# Nanobody swaps against a phosphopantetheine-binding protein

The target is a phosphopantetheine-binding protein from Actinomycetes.

Target sequence: MALEQDDQLRALWREVLGPDADPAAGFINSGGDSFKAVLLATRVFETTGRDLDYLDVLEADGLDALRALVARTAPRG

Starting nanobody: QVQLVESGGGSVQAGGSLRLSCAASGTISNIKMMGWFRQAPGKEREGVAALIVKYGRTYYADSVKGRFTVSLDNAKNTVYLQMNSLKPEDTALYYCAAYVWDSGYGGSLRLQIYWGQGTQVTVSA

Predicted starting complex, target first:
Amino acid sequence: MALEQDDQLRALWREVLGPDADPAAGFINSGGDSFKAVLLATRVFETTGRDLDYLDVLEADGLDALRALVARTAPRG
Amino acid sequence: QVQLVESGGGSVQAGGSLRLSCAASGTISNIKMMGWFRQAPGKEREGVAALIVKYGRTYYADSVKGRFTVSLDNAKNTVYLQMNSLKPEDTALYYCAAYVWDSGYGGSLRLQIYWGQGTQVTVSA
Repeated sequence: MALEQDDQLRALWREVLGPDADPAAGFINSGGDSFKAVLLATRVFETTGRDLDYLDVLEADGLDALRALVARTAPRG
Repeated sequence: QVQLVESGGGSVQAGGSLRLSCAASGTISNIKMMGWFRQAPGKEREGVAALIVKYGRTYYADSVKGRFTVSLDNAKNTVYLQMNSLKPEDTALYYCAAYVWDSGYGGSLRLQIYWGQGTQVTVSA
């Protein structure tokens, strides 16, 4: 379960930032902007039920930071 | 390919209103988000408002919340920006943007951003 969610988050990161995006690089450094952060947060909500703050997504320092955001954000019912 | 055509810019006095339009054409079925950016002289381009096409969910910069409204006419594939209570600091070149998934190469999705050429908004004191 946790591994499948982690695979899903990696796929979403690549959907928004591109297939060549380095998961160790930050969202902004990978070409992210505020509206791309909105789009990624929307996709995370669709797949996990976690309603992330897009500003936290924008400031994420890599895929592991996104995973941490998801892990600490309660699902919304 | 997506083409975006903005219109509706112009000059108004502070407190006035304008409505910008952005008509999308071409391969538009995969547009996931449409939005408005602006750039004032000597400043970086900033996001103003965006709309997620599937859900109609909207996002606004803090500086325009309560004054600007983004909306979509799906039948015309046109996004609008209603700008009320305009201030001199809203003076900028306004750009429409469309965020599109491109799935055609190697099976991987790729986000593509298409830009209009911009429409000028000038708000005098």

All structures and outcomes here are computed predictions, not laboratory measurements.

## Design 1: Lys32Arg + Arg110Gln

With Lys32Arg in CDR1 and Arg110Gln in CDR3, predicted binding is essentially unchanged. The starting nanobody has no reliably placed pose, and the new side chains offer little: Arg32 makes no lasting contact, and Gln110 only grazes the target's Glu15 and Pro19. The start remains the current lead.

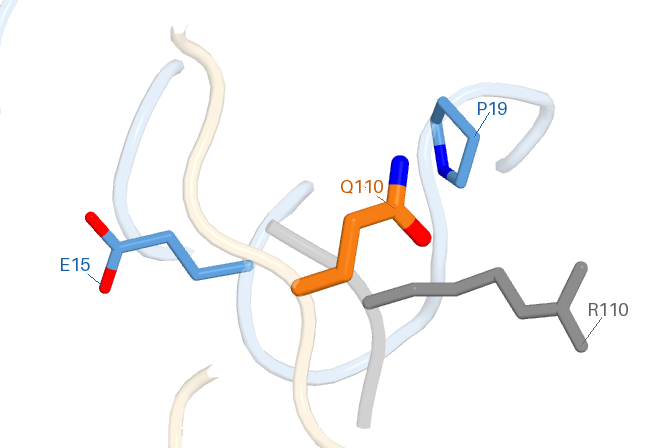
Arg110Gln is shown with the old side chain in gray, the new one in orange, and target Glu15 and Pro19 in blue. Dashes in these pictures mark polar contacts in a single prediction; the description keeps to bonds found in a majority of the models.

## Design 2: Lys54Arg + Trp101Leu

Lys54Arg + Trp101Leu ranks far better and becomes the current lead. The nanobody now has a defined pose, in which Arg54 in CDR2 forms a salt bridge with target Glu46 and Leu101 in CDR3 rests against target Glu15 and Arg43.

Arginine may reach the carboxylate more easily than lysine, and leucine may fit the aliphatic stems of those charged residues better than a bulky indole. Either swap, or both, could be responsible.

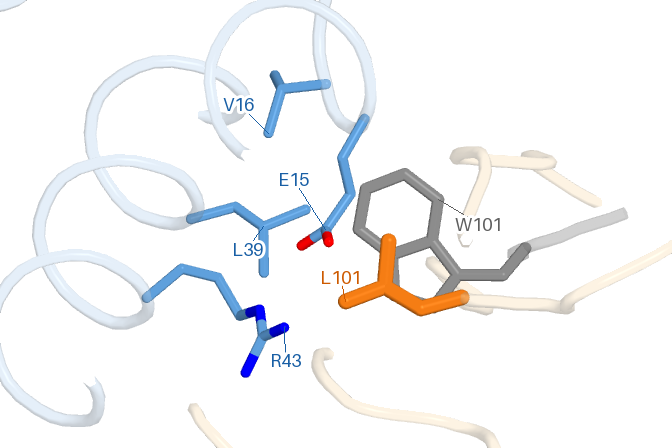
Trp101Leu is shown with target Glu15, Val16, Leu39 and Arg43.

## Design 3: Arg54Gly + Tyr59Glu

The CDR2 pair Arg54Gly + Tyr59Glu is expected to give a much weaker binder. Glycine gives up the salt bridge to target Glu46. Glu59 still touches target Val38 and Tyr54 and adds a hydrogen bond to the latter, but has less nonpolar surface to offer.

Nearby, binder Tyr55 trades its hydrogen bond to target Glu46 for contact with Phe45. Binder Arg57 loses its salt bridge to target Asp51, though it also escapes the like charge of Arg76. The damage to this polar network probably outweighs the gains.

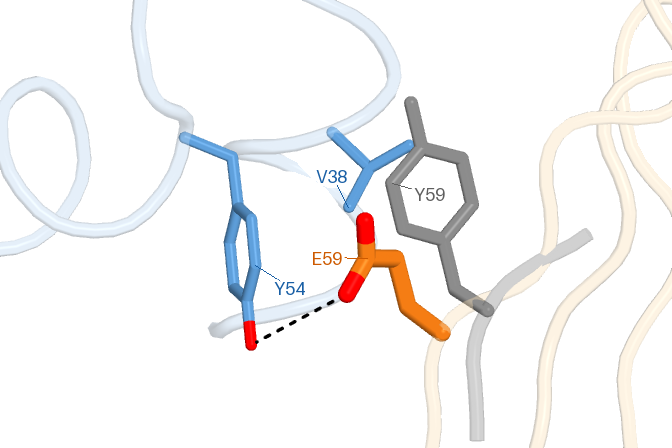
Tyr59Glu appears beside target Val38 and Tyr54.

## Design 4: Tyr59Arg + Leu111Tyr

Predicted binding is sharply reduced by Tyr59Arg + Leu111Tyr. In the current lead, Tyr59 lies against target Val38 and Tyr54, while Leu111 in CDR3 nestles among target Val16, Lys36 and Leu39 and makes a backbone-to-backbone hydrogen bond with Glu15. The variant cannot be placed with confidence. Added charge at one largely nonpolar patch, added bulk at the other, or both may be the cause.

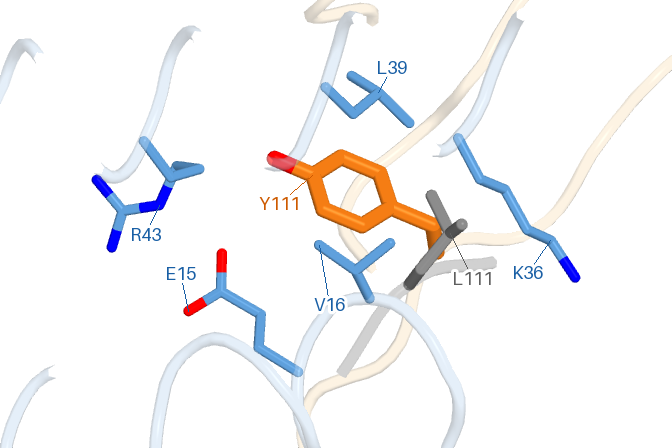
Leu111Tyr is drawn among target Glu15, Val16, Lys36, Leu39 and Arg43.

## Design 5: Ala50Glu

Ala50Glu, in CDR2, is predicted to be strongly deleterious. The alanine methyl sits against target Phe35, and with glutamate there no dependable pose remains. A longer, charged side chain probably finds neither room nor enough water beside that ring.

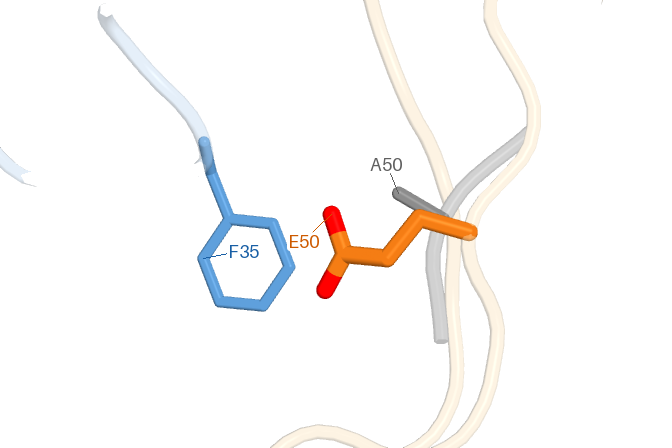
Ala50Glu is shown next to target Phe35.

## Design 6: Ile52Trp + Arg110Leu

Ile52Trp + Arg110Leu ranks far worse than the current lead. Ile52 in CDR2 spans target Val38 and Thr42, a helical turn apart, whereas tryptophan keeps only Thr42. In CDR3, Arg110 leans on target Pro19, while leucine merely brushes Arg14, Glu15 and Pro19. Both sites lose packing, which suggests that extra size or hydrophobicity is no substitute for a matching shape.

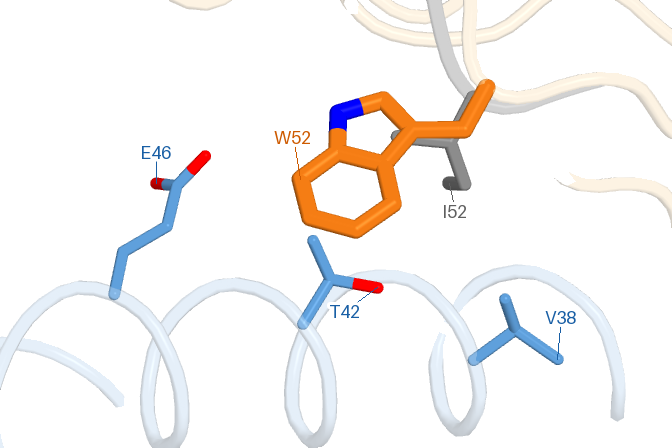
Ile52Trp appears with target Val38, Thr42 and Glu46.

## Design 7: Leu111Ser

With Leu111Ser alone, the nanobody is expected to be a far weaker binder. Serine is too short and polar to reproduce leucine's packing against target Val16, Lys36 and Leu39, and the pose becomes uncertain. It could in principle keep the backbone hydrogen bond to target Glu15, so the leucine side chain seems to be what anchors this stretch of CDR3.

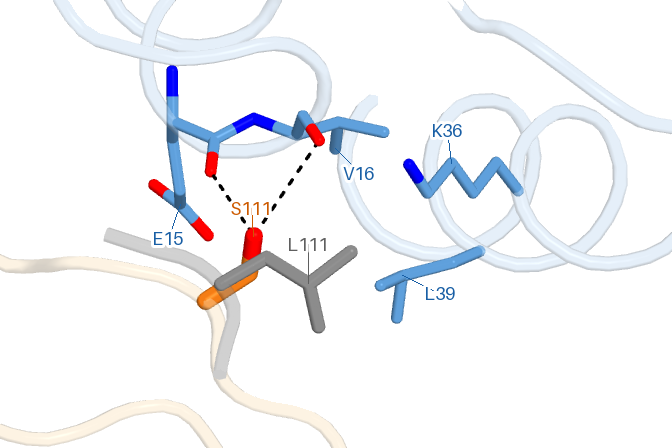
Leu111Ser is drawn with target Glu15, Val16, Lys36 and Leu39.

## Design 8: Met33Tyr + Tyr99Phe

Combining Met33Tyr in CDR1 with Tyr99Phe in CDR3 greatly reduces predicted binding. Both original residues contact target Phe35, and Met33 also reaches target Val38. The variant has no convincing pose. A rigid ring may not fit where flexible methionine does, or the hydroxyl of Tyr99 may matter; this pair cannot separate the two.

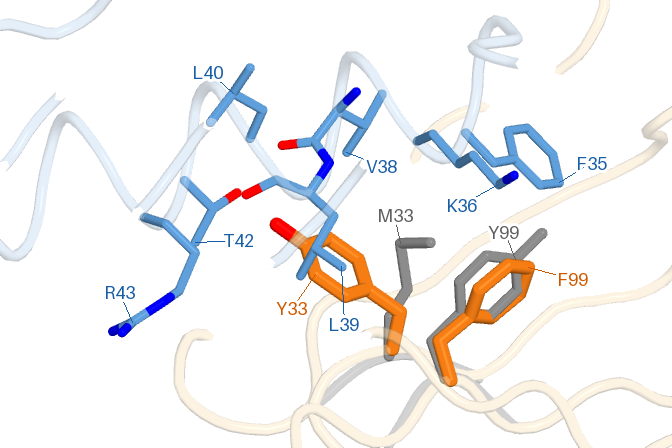
Met33Tyr + Tyr99Phe is overlaid on the earlier design's pose, with target residues including Phe35, Lys36, Val38 and Leu39.

## Design 9: Ala50Phe

Ala50Phe ranks far worse. An aromatic partner for target Phe35 sounds attractive, but the alanine contact gives way to an unresolved pose. Since charged glutamate and nonpolar phenylalanine fare alike, limited space at binder position 50 is the simplest inference.

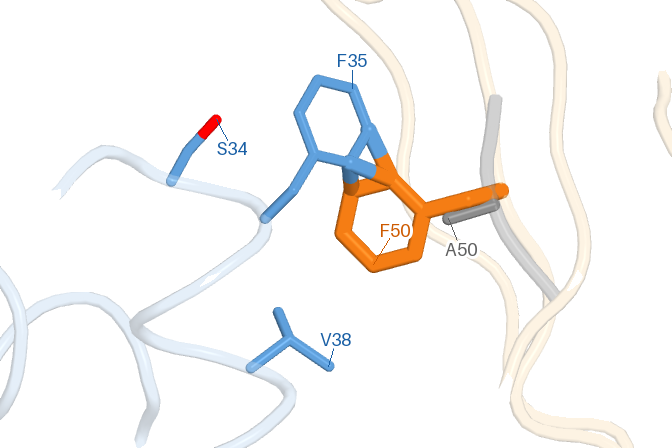
Ala50Phe is shown beside target Ser34, Phe35 and Val38.

## Design 10: Tyr59Trp

On its own, Tyr59Trp is predicted to be deleterious. Tryptophan keeps the contacts with target Val38 and Tyr54, extends to Ser34 and Phe35, and adds a hydrogen bond to that same tyrosine. These contacts do not explain the drop, a reminder that touching more of the target need not improve a design.

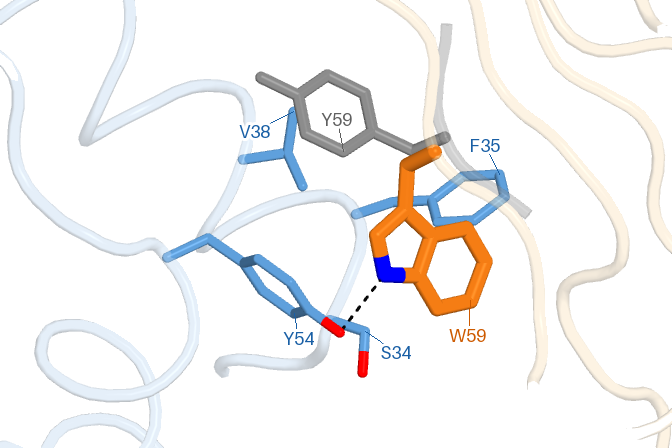
Tyr59Trp appears with target Ser34, Phe35, Val38 and Tyr54.

## Design 11: Asp102Glu + Arg110Gln

Predicted binding is improved by Asp102Glu + Arg110Gln, and both CDR3 swaps join the current lead. Neither aspartate nor glutamate at position 102 engages the target steadily, and Gln110 rests on target Pro19 just as arginine did.

The contacts offer no clear reason. Removing a positive charge near target Arg14 could help, as could a change in the loop's preferred shape. Arg110Gln also appears in the neutral first design, but with a different partner swap and a parent lacking a defined pose.

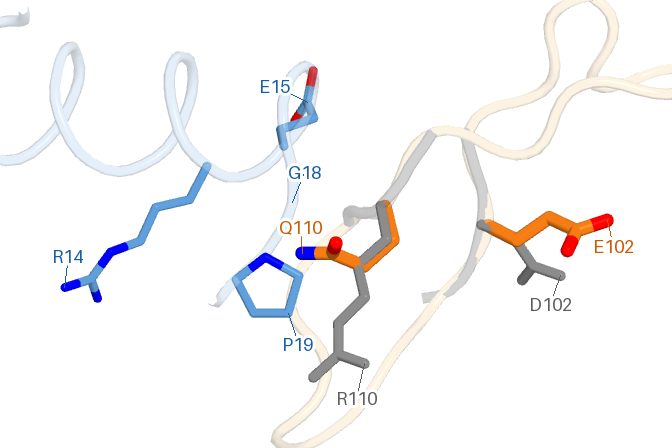
Asp102Glu + Arg110Gln is shown with target Arg14, Glu15, Gly18 and Pro19.

## Design 12: Leu109Ile + Leu111Asn

A much weaker binder is expected from Leu109Ile + Leu111Asn. In the current lead, Leu109 lies along target Glu15 and Leu111 occupies the patch formed by target Val16, Lys36 and Leu39. After the swaps, no reliable pose is found. Asparagine is close to leucine in size but polar, so it is the likelier cause given Leu111Ser, although isoleucine's different branching may contribute.

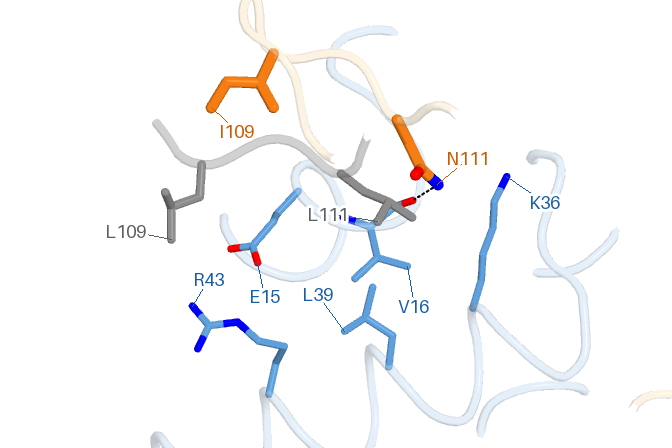
Leu109Ile + Leu111Asn is drawn with target Glu15, Val16, Lys36, Leu39 and Arg43.

## Design 13: Ser103Pro + Gln112Tyr

Ser103Pro + Gln112Tyr is predicted to be neutral and is not carried forward. Neither CDR3 position has a persistent target contact before or after, which may be why such large chemical changes are tolerated, even right next to Leu111.

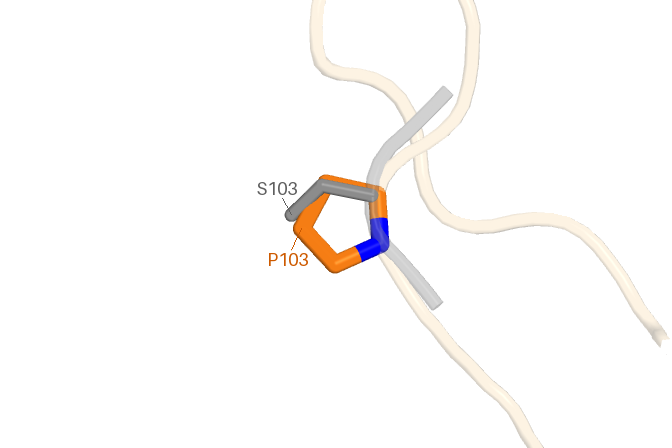
Ser103Pro is shown with no target residue close enough to draw.

## Design 14: Met34Phe

Met34Phe, in CDR1, ranks better and is added to the current lead. Neither side chain makes a stable contact with the target, so the effect is probably indirect. Phenylalanine may fill the nanobody's interior differently and adjust the binding loops. Binder Tyr55 does gain packing against target Phe45, but that contact also appears in design 3, so it does not guarantee an improvement.

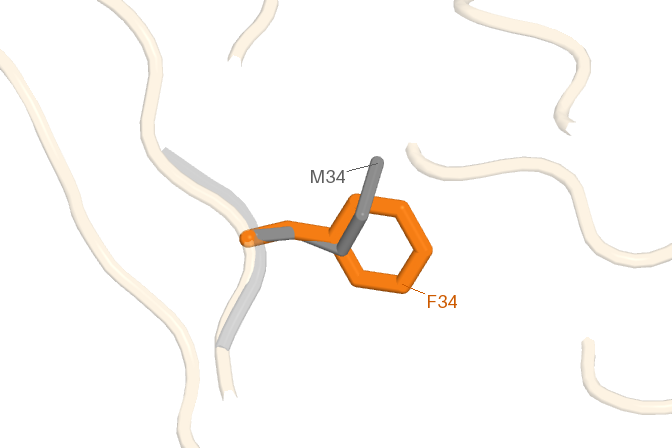
Met34Phe is shown without target residues, as none lies close enough.

## Design 15: Tyr59Met + Leu111Tyr

With Tyr59Met + Leu111Tyr, predicted binding falls steeply. Met59 retains target Val38 and Tyr54 and adds Ser34 and Phe35. Tyr111 keeps the backbone hydrogen bond to target Glu15 and sits against Glu15, Val16 and Leu39, but loses Lys36.

Elsewhere, binder Met33 and Tyr99 pick up target Leu39, while Met33 leaves target Val38 and Leu101 leaves target Arg43. This suggests that the interface shifts into a poorer fit, though neither swap can be singled out.

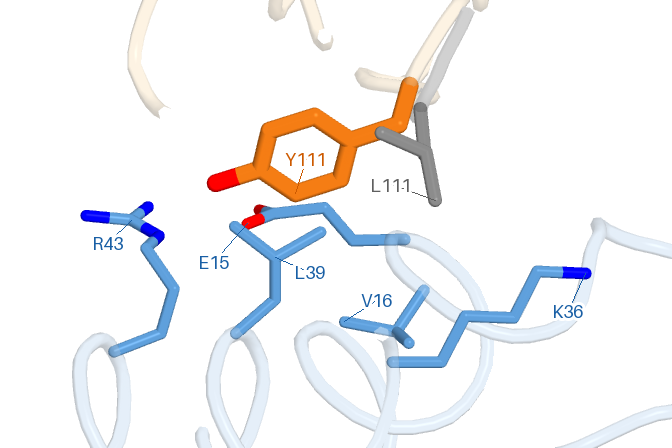
Leu111Tyr appears among target Glu15, Val16, Lys36, Leu39 and Arg43.

## Design 16: Met33Leu + Ile113Ala

Met33Leu + Ile113Ala is predicted to be highly deleterious. Leu33 keeps target Phe35 and Val38 and adds Leu39, while shortening Ile113 in CDR3 removes a glancing contact with target Lys36.

Binder Tyr99 gains packing with target Asp33 and Lys36, plus a hydrogen bond to the aspartate. However, binder Tyr55, Leu101 and Leu109 lose their packing against target Phe45, Arg43 and Glu15, respectively. The local gains appear to come at the expense of the wider interface.

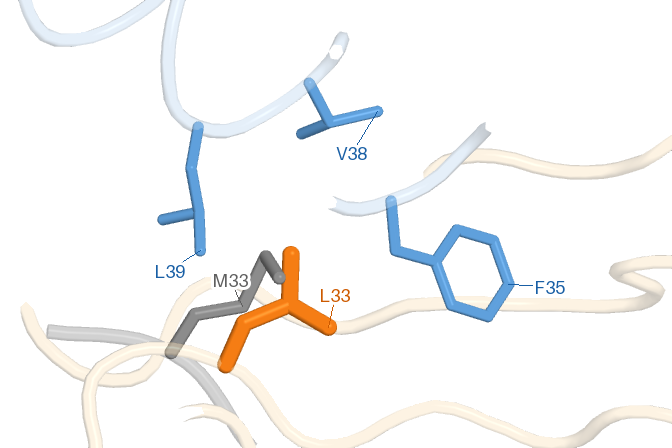
Met33Leu is drawn with target Phe35, Val38 and Leu39.

## Design 17: Gly35Tyr

Gly35Tyr, in CDR1, ranks far worse. The binder's glycine only just meets the target's Phe35, yet tyrosine leaves the complex without a trustworthy pose. The absence of a side chain probably makes room for the target's ring.

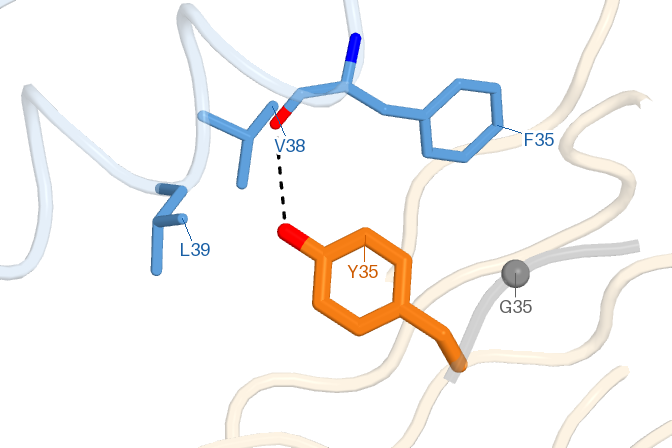
Gly35Tyr is shown beside target Phe35, Val38 and Leu39.

## The resulting nanobody

The best overall is design 14, which carries Met34Phe + Lys54Arg + Trp101Leu + Asp102Glu + Arg110Gln. It ranks far better than the start, and its interface is predicted with confidence.

Final sequence: QVQLVESGGGSVQAGGSLRLSCAASGTISNIKMFGWFRQAPGKEREGVAALIVRYGRTYYADSVKGRFTVSLDNAKNTVYLQMNSLKPEDTALYYCAAYVLESGYGGSLQLQIYWGQGTQVTVSA

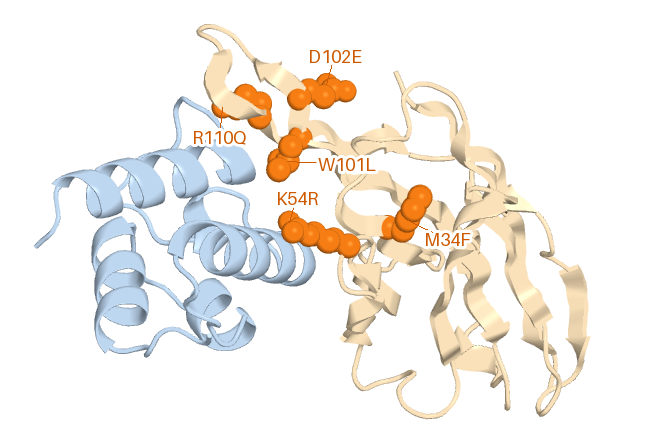
The whole final complex is shown with the target in pale blue, the binder in pale orange, and side chains that differ from the start as orange spheres.

## What this target wants from a binder

The predictions favor a close-fitting pocket around target Phe35, lined by binder Met33, framework Phe37, Ala50 and Tyr99. Binder positions 35 and 50 are best kept small. On the same target helix, Val38 is covered by binder Met33, Ile52 and Tyr59, and every design that replaces one of these ranks worse, although only Tyr59Trp is tested alone.

In CDR3, they favor a medium-sized aliphatic side chain at position 111, where leucine meets target Val16, Lys36 and Leu39 and pairs its backbone with Glu15. Binder Leu101 and Leu109 extend the packing over target Glu15, and Gln110 rests on target Pro19.

In CDR2, they favor positive charges facing the target's acids: binder Arg54 with Glu46 and binder Arg57 with Asp51, despite target Arg76 nearby. Binder Tyr55 adds packing along target Thr42, Phe45 and Glu46, and a hydrogen bond to that glutamate.

The predictions argue against crowding target Phe35, putting polar or bulky residues in place of Leu111, and dismantling the CDR2 salt bridges. Extra contacts alone are a poor guide, while positions that do not touch the target, such as binder Phe34, can still improve predicted binding.